# Shaping a minibinder against ribonuclease P protein component 1

The target is ribonuclease P protein component 1 from Methanocorpusculaceae, part of the enzyme that trims precursor tRNAs.

Target sequence: MITPQNILRHELIGLLVSVESSPNRYEEGISGVIVDETRNTLRIHTGNGIKCLEKQCKLLRVTLPDSVQVIIDGNALSVSPTRRVSMRVSPYRKV

Starting binder, 63 residues: MKKRYKIKTKGNIKVIAKAGRKLSPVFEKDGDVVTFTVDEKDLKYILENLKNIDVEYEIEELQ

Predicted starting complex, target first:
């Protein structure tokens, strides 16, 4: 279950995102569903096709499945998705 | 033992997120309420930033 507390360590594909703030003002308001992620980019399916956006220097608004909105510093996402997710808590921790 | 603090604010998410972005990479938004966490070492700095932008806030120490 994705939460504000684990989103940095969660896969982002399938989430609704919009550009809240960007050094390039023409990117602000671009929104859509994330369809691919690399170390430095997101590919977003918008109403006008697929857009490729660099993660760095942007504030990204992500809507979680429970409608909670989270603003994320894109610089915090500029690591490989595999590395971020690989630190999962094991489901077999002994109590 | 390192203390963390939950900051609950009301205001414009863009302004609040920019004031705290170097201290917290994630800001939770619920209507006008914006919530994020910081380490104790950053508490004084973030509170000064919030006062400089005239944002109301509440603070809760986390465990």
């Amino acid at each position: 279950m994705i939460t504000p507390q684990n989103i940095l360590r969660h896969e982002l594909i399938g989430l609704l995102v919009s550009v809240e703030s960007s050094p390039n003002r023409y990117e602000e308001g671009i929104s859509g569903v994330i369809v691919d992620e690399t170390r430095n980019t997101l590919r977003i399916h918008t109403g006008n096709g697929i857009k490729c956006l660099e993660k760095q220097c942007k504030l990204l608004r992500v809507t979680l499945p429970d409608s909670v909105q989270v603003i994320i510093d894109g610089n915090a996402l500029s690591v490989s998705p595999t590395r971020r997710v690989s630190m999962r808590v094991s489901p077999y921790r002994k109590v | 033992m390192k203390k963390r603090y939950k900051i609950k604010t009301k205001g414009n998410i863009k302004v609040i997120a920019k004031a705290g972005r170097k201290l917290s990479p994630v800001f939770e938004k619920d209507g006008d309420v914006v919530t994020f966490t910081v380490d104790e070492k950053d508490l004084k700095y973030i509170l000064e930033n919030l006062k400089n932008i005239d944002v109301e806030y509440e603070i809760e120490e986390l465990q």

The site on the target includes a strand from V68 to D73, nearby strand residues such as L59 and R61, and loop residues such as P4, I7, L8 and Y92. None of these binders has been made or tested; all structures and outcomes are computed.

Each variant is compared with its parent, the best design so far.

## The binder's first helix and second strand

Problem: The starting design has no reliable placement on the target, so its contacts are unknown. Does the helix mutation R21→D make it bind more tightly or more loosely?

Solution: More loosely, by prediction, and the placement stays uncertain. No contacts explain the cost of this charge reversal.

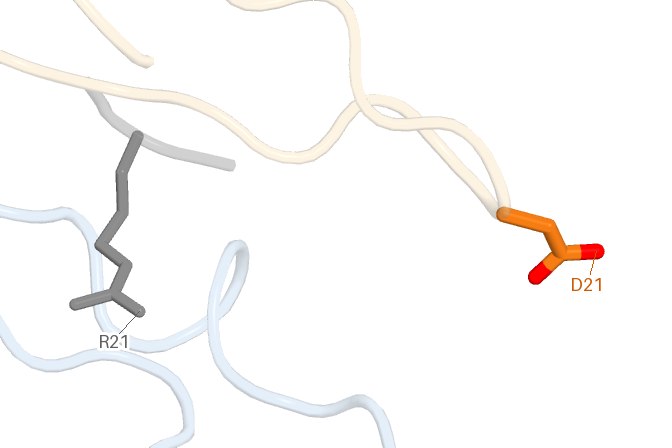
R21→D, with the parent laid onto the variant's pose, the old side chain gray, the new one orange, and no target residue (otherwise blue) near enough to draw. The close-ups each come from a single predicted structure, whose polar contacts are dashed; the description keeps to bonds found in a majority of the models.

Problem: Predict how E28→D, in the binder's second strand, affects complex formation.

Solution: Complex formation is predicted to be disfavored, still without a settled pose. Aspartate generally suits strands less well than glutamate, which may contribute.

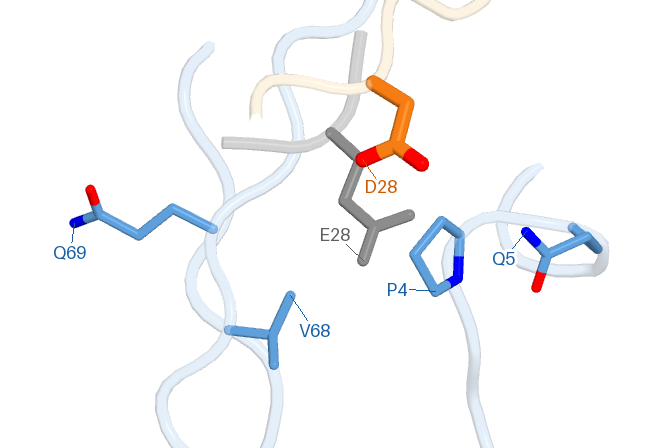
E28→D beside target P4, Q5, V68 and Q69.

Problem: Were the binder's helix to carry R21→N, how would it fare?

Solution: It is expected to match the parent, and its pose remains unresolved. Position 21 may tolerate losing its positive charge better than gaining a negative one. R21 stays.

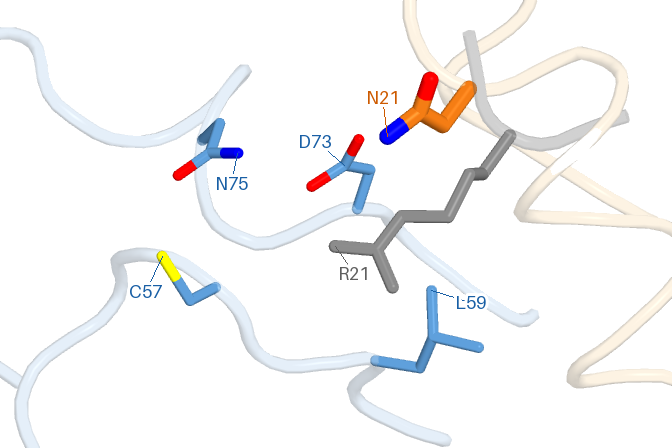
R21→N beside target C57, L59, D73 and N75.

Problem: Does I13→W, which puts a large aromatic side chain on the binder's helix, tighten or loosen binding?

Solution: Predicted binding loosens. Tryptophan may be too bulky, though there is no dependable pose in which to check.

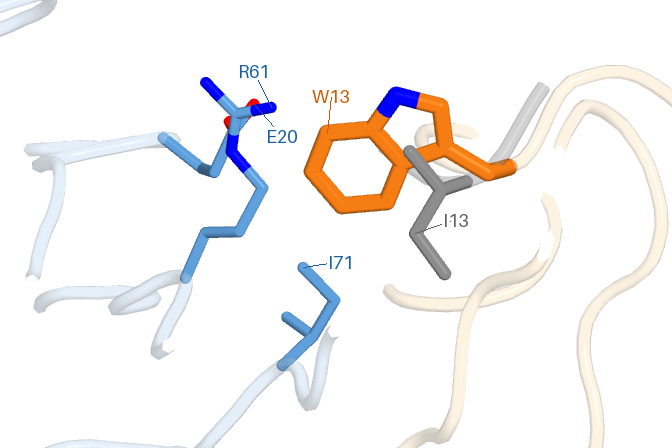
I13→W beside target E20, R61 and I71.

Problem: Predict the effect of K18→Y, in the same helix, on complex formation.

Solution: The complex is predicted to be less favored. The binder still has no clear placement, so the cause is unknown.

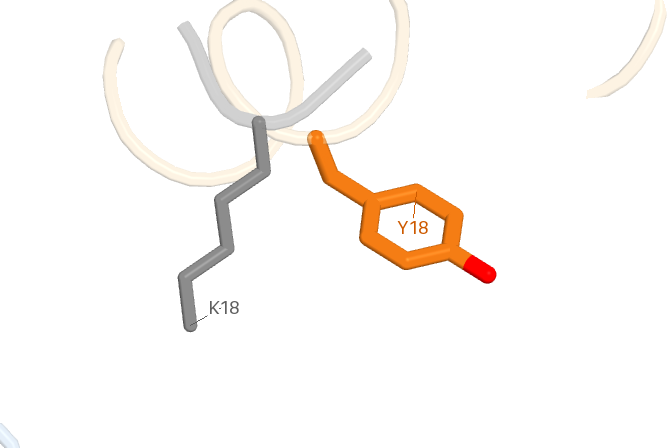
K18→Y, with the parent laid onto the variant's pose and no target residue near enough to draw.

Problem: How would the binder fare with V26→Y in its second strand?

Solution: It is expected to do worse than the parent, again with no settled pose. The ring may need more room than this position offers.

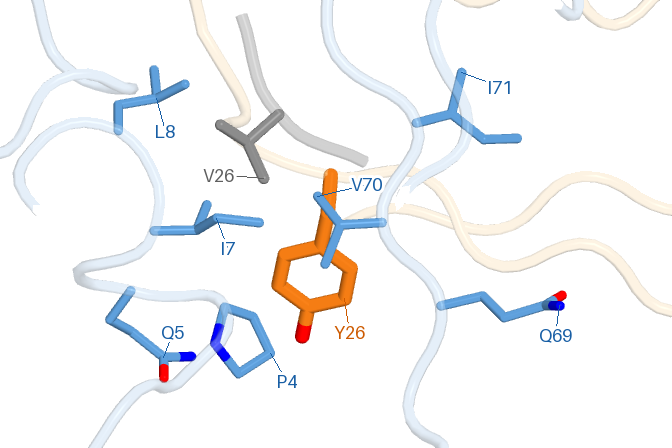
V26→Y among target P4, I7, L8, V70 and I71.

Problem: Further along that strand, K29→V swaps a long, charged side chain for a short, branched one. Is binding tighter or looser?

Solution: Tighter, by prediction, and the binder now has a defined pose. Its V29 forms a backbone hydrogen bond with target Q69 and rests against target Q69 and I71. Valine favors strand geometry, so it plausibly helps the two strands pair while adding nonpolar contact. This variant becomes the parent.

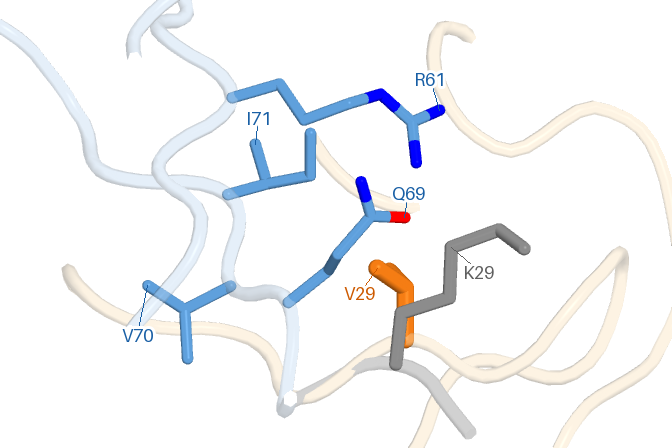
K29→V beside target R61, Q69, V70 and I71.

## Around target V70 and I71

Problem: In this parent, binder V26 sits against target P4, I7, L8 and V70. Predict how V26→D affects complex formation.

Solution: It is predicted to be strongly disfavored, and the defined pose is lost. Burying a charge among these nonpolar side chains probably strips it of water without offering a partner.

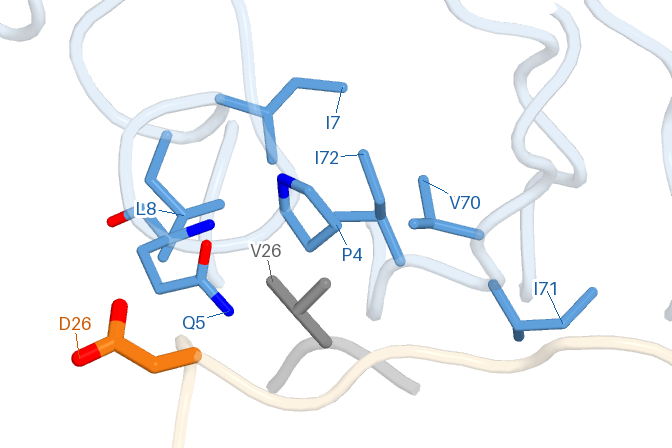
V26→D laid onto the parent's pose, among target P4, I7, L8, V70 and I72.

Problem: Binder I13, in the helix, leans on target I71. How would a variant carrying I13→P fare?

Solution: It is expected to do far better, and it becomes the parent. P13 only grazes target R61 and I71, so contacts do not explain the gain. Proline is often comfortable at the start of a helix, and its rigidity may steady the backbone there.

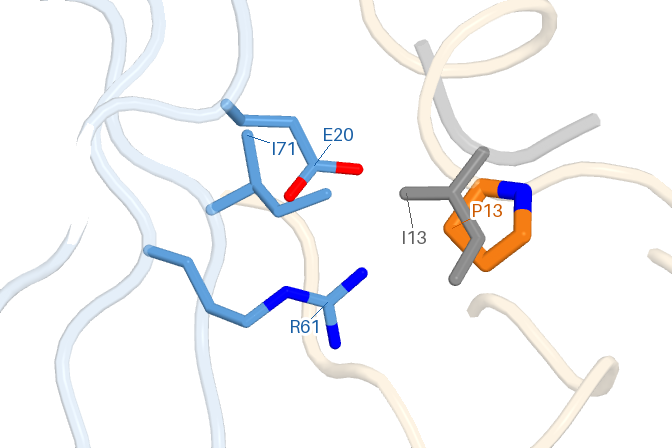
I13→P beside target E20, R61 and I71.

Problem: Binder V26 still meets target P4, I7, L8 and V70. Does V26→N bind more tightly or more loosely?

Solution: Far more loosely, by prediction, with no reliable pose left. Asparagine is neutral, so polarity even without charge appears to suit this patch poorly.

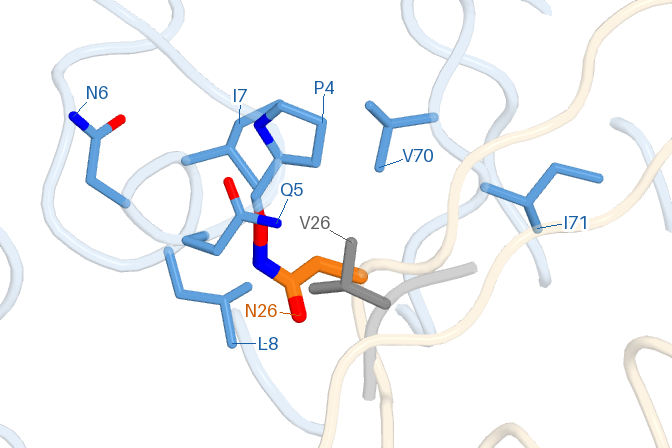
V26→N among target P4, N6, I7, L8 and V70.

## The target's loops and the binder's periphery

Problem: Binder R4, in the first strand, has no lasting contact with the target. Predict the effect of R4→D on complex formation.

Solution: It is predicted to be essentially unaffected. D4 makes no lasting contact either, which may be why the charge matters little. R4 stays.

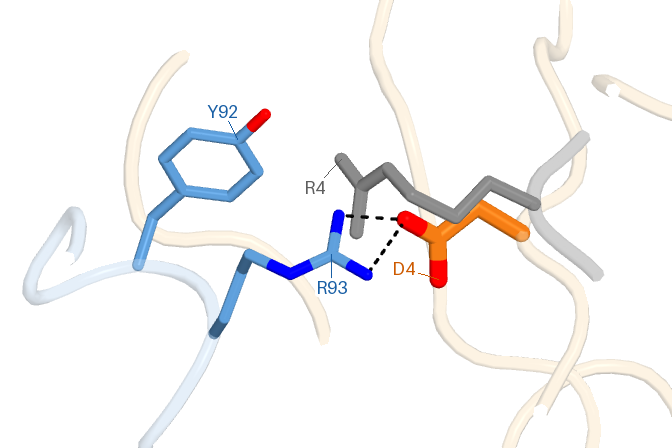
R4→D near target Y92 and R93.

Problem: How would the binder fare if V26→A shortened the side chain facing target P4, I7, L8 and V70?

Solution: It is expected to fare worse. A26 only brushes target V70 and I71, and its loop contacts are gone. Alanine is probably too small to fill the patch, although it costs less than aspartate or asparagine.

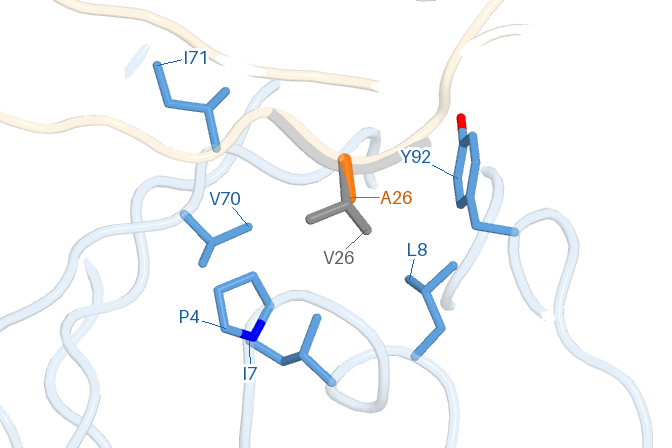
V26→A among target P4, I7, L8, V70, I71 and Y92.

Problem: M1, at the binder's amino terminus, has no consistent contact with the target. Does M1→G tighten or loosen binding?

Solution: Predicted binding tightens, and this variant becomes the parent. G1 has no consistent contact either, so the contacts leave the gain unexplained.

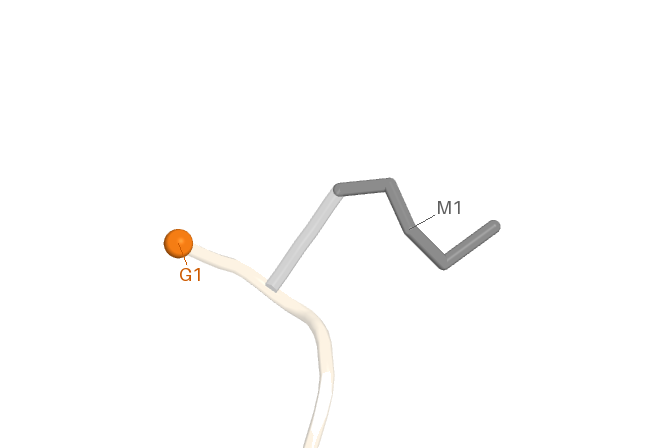
M1→G, with the parent laid onto the variant's pose and no target residue near enough to draw.

Problem: Binder G20, in the helix, makes no stable contact with the target. Predict how G20→L affects complex formation.

Solution: Little change is predicted, and G20 stays. L20 finds no stable partner on the target. Elsewhere, binder K18 gains contact with target L59, while binder V26, F27 and V29 lose their packing against target P4, I71 and Q69, respectively. These shifts may roughly offset one another.

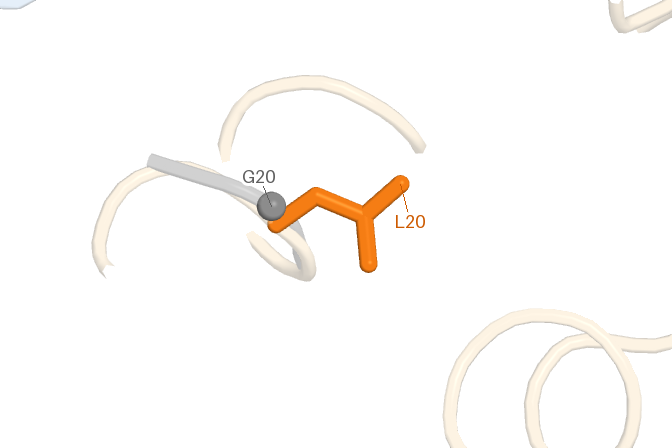
G20→L, with no target residue near enough to draw.

## Beside target P4, V68 and Y92

Problem: Binder E28 lies against target P4 and V68. Were the binder to carry E28→L, how would it fare?

Solution: It is expected to be on par with the parent, which is kept. L28 makes only glancing contact with target P4, V68, Q69 and V70, so its nonpolar surface is probably too little buried to help.

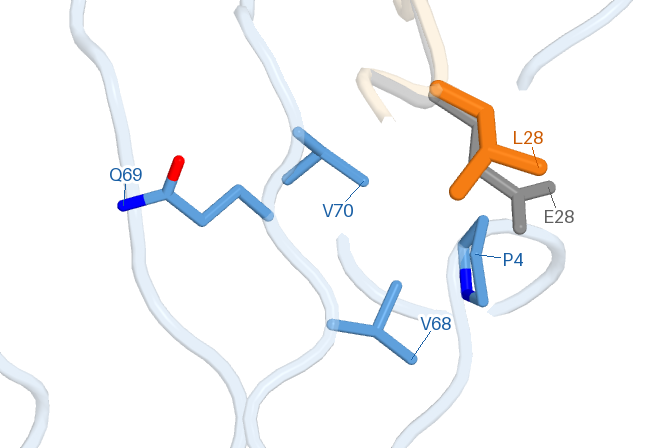
E28→L beside target P4, V68, Q69 and V70.

Problem: In the present parent, binder R4 rests on target Y92. Does R4→A bind more tightly or more loosely?

Solution: Neither; it is predicted to bind about as well, and R4 stays. A4 loses the contact with target Y92, suggesting that this contact contributes little.

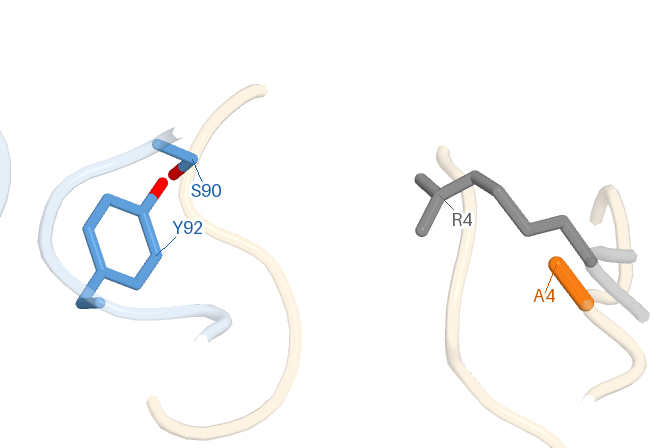
R4→A near target S90 and Y92.

Problem: E28→A trims the binder side chain that meets target P4 and V68. Predict its effect on complex formation.

Solution: Complex formation is predicted to be about unchanged, and the parent is kept. A28 still contacts target P4. With both alanine and leucine tolerated, the charge seems dispensable; aspartate's cost in the starting design may reflect its poor fit to a strand.

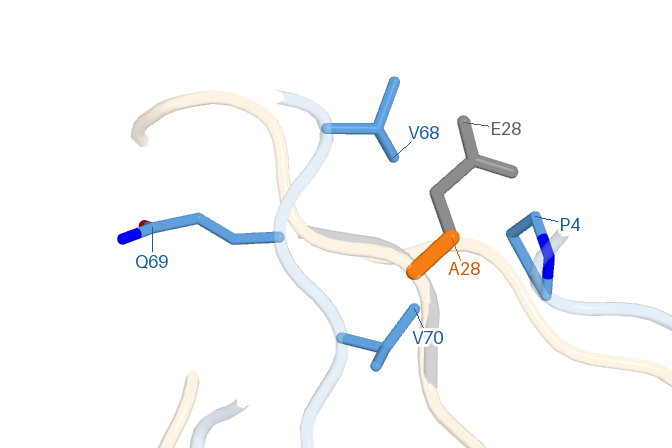
E28→A beside target P4, V68, Q69 and V70.

## The whole interface

The best design carries M1→G/I13→P/K29→V. It is predicted to bind far better than the start, with a confidently modelled interface.

Final sequence: GKKRYKIKTKGNPKVIAKAGRKLSPVFEVDGDVVTFTVDEKDLKYILENLKNIDVEYEIEELQ

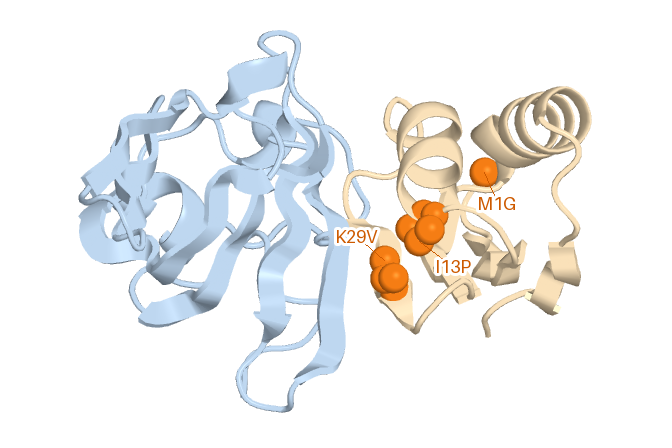
The final complex, with the target pale blue, the binder pale orange and the side chains that differ from the start as orange spheres.

The predictions favor a binder that pairs with the target's strand. Binder P25, F27 and V29 form backbone hydrogen bonds with target D73, I71 and Q69, respectively, and P25 also lies against target L8 and Y92. The helix adds further contacts: binder A17 meets target I71, binder R21 meets target L59 and D73, and binder K14 rests on target E20 and S21 while forming a salt bridge with target E28. No variant probes binder K14, A17, P25 or F27, so their importance is inferred from structure alone.

On the binder's strand, the predictions favor compact, branched, nonpolar side chains: valine at 26 for the patch of target P4, I7, L8 and V70, and valine at 29 beside target Q69 and I71. They also favor proline at binder position 13 and glycine at 1, for reasons the contacts do not settle. Binder positions 4 and 20 tolerate the replacements tried, and 28 accepts leucine or alanine.

The predictions weigh most heavily against aspartate or asparagine at binder position 26, and also against alanine there. In the starting design, where the pose is uncertain, they disfavor tyrosine at 18 or 26, tryptophan at 13, and aspartate at 21 or 28.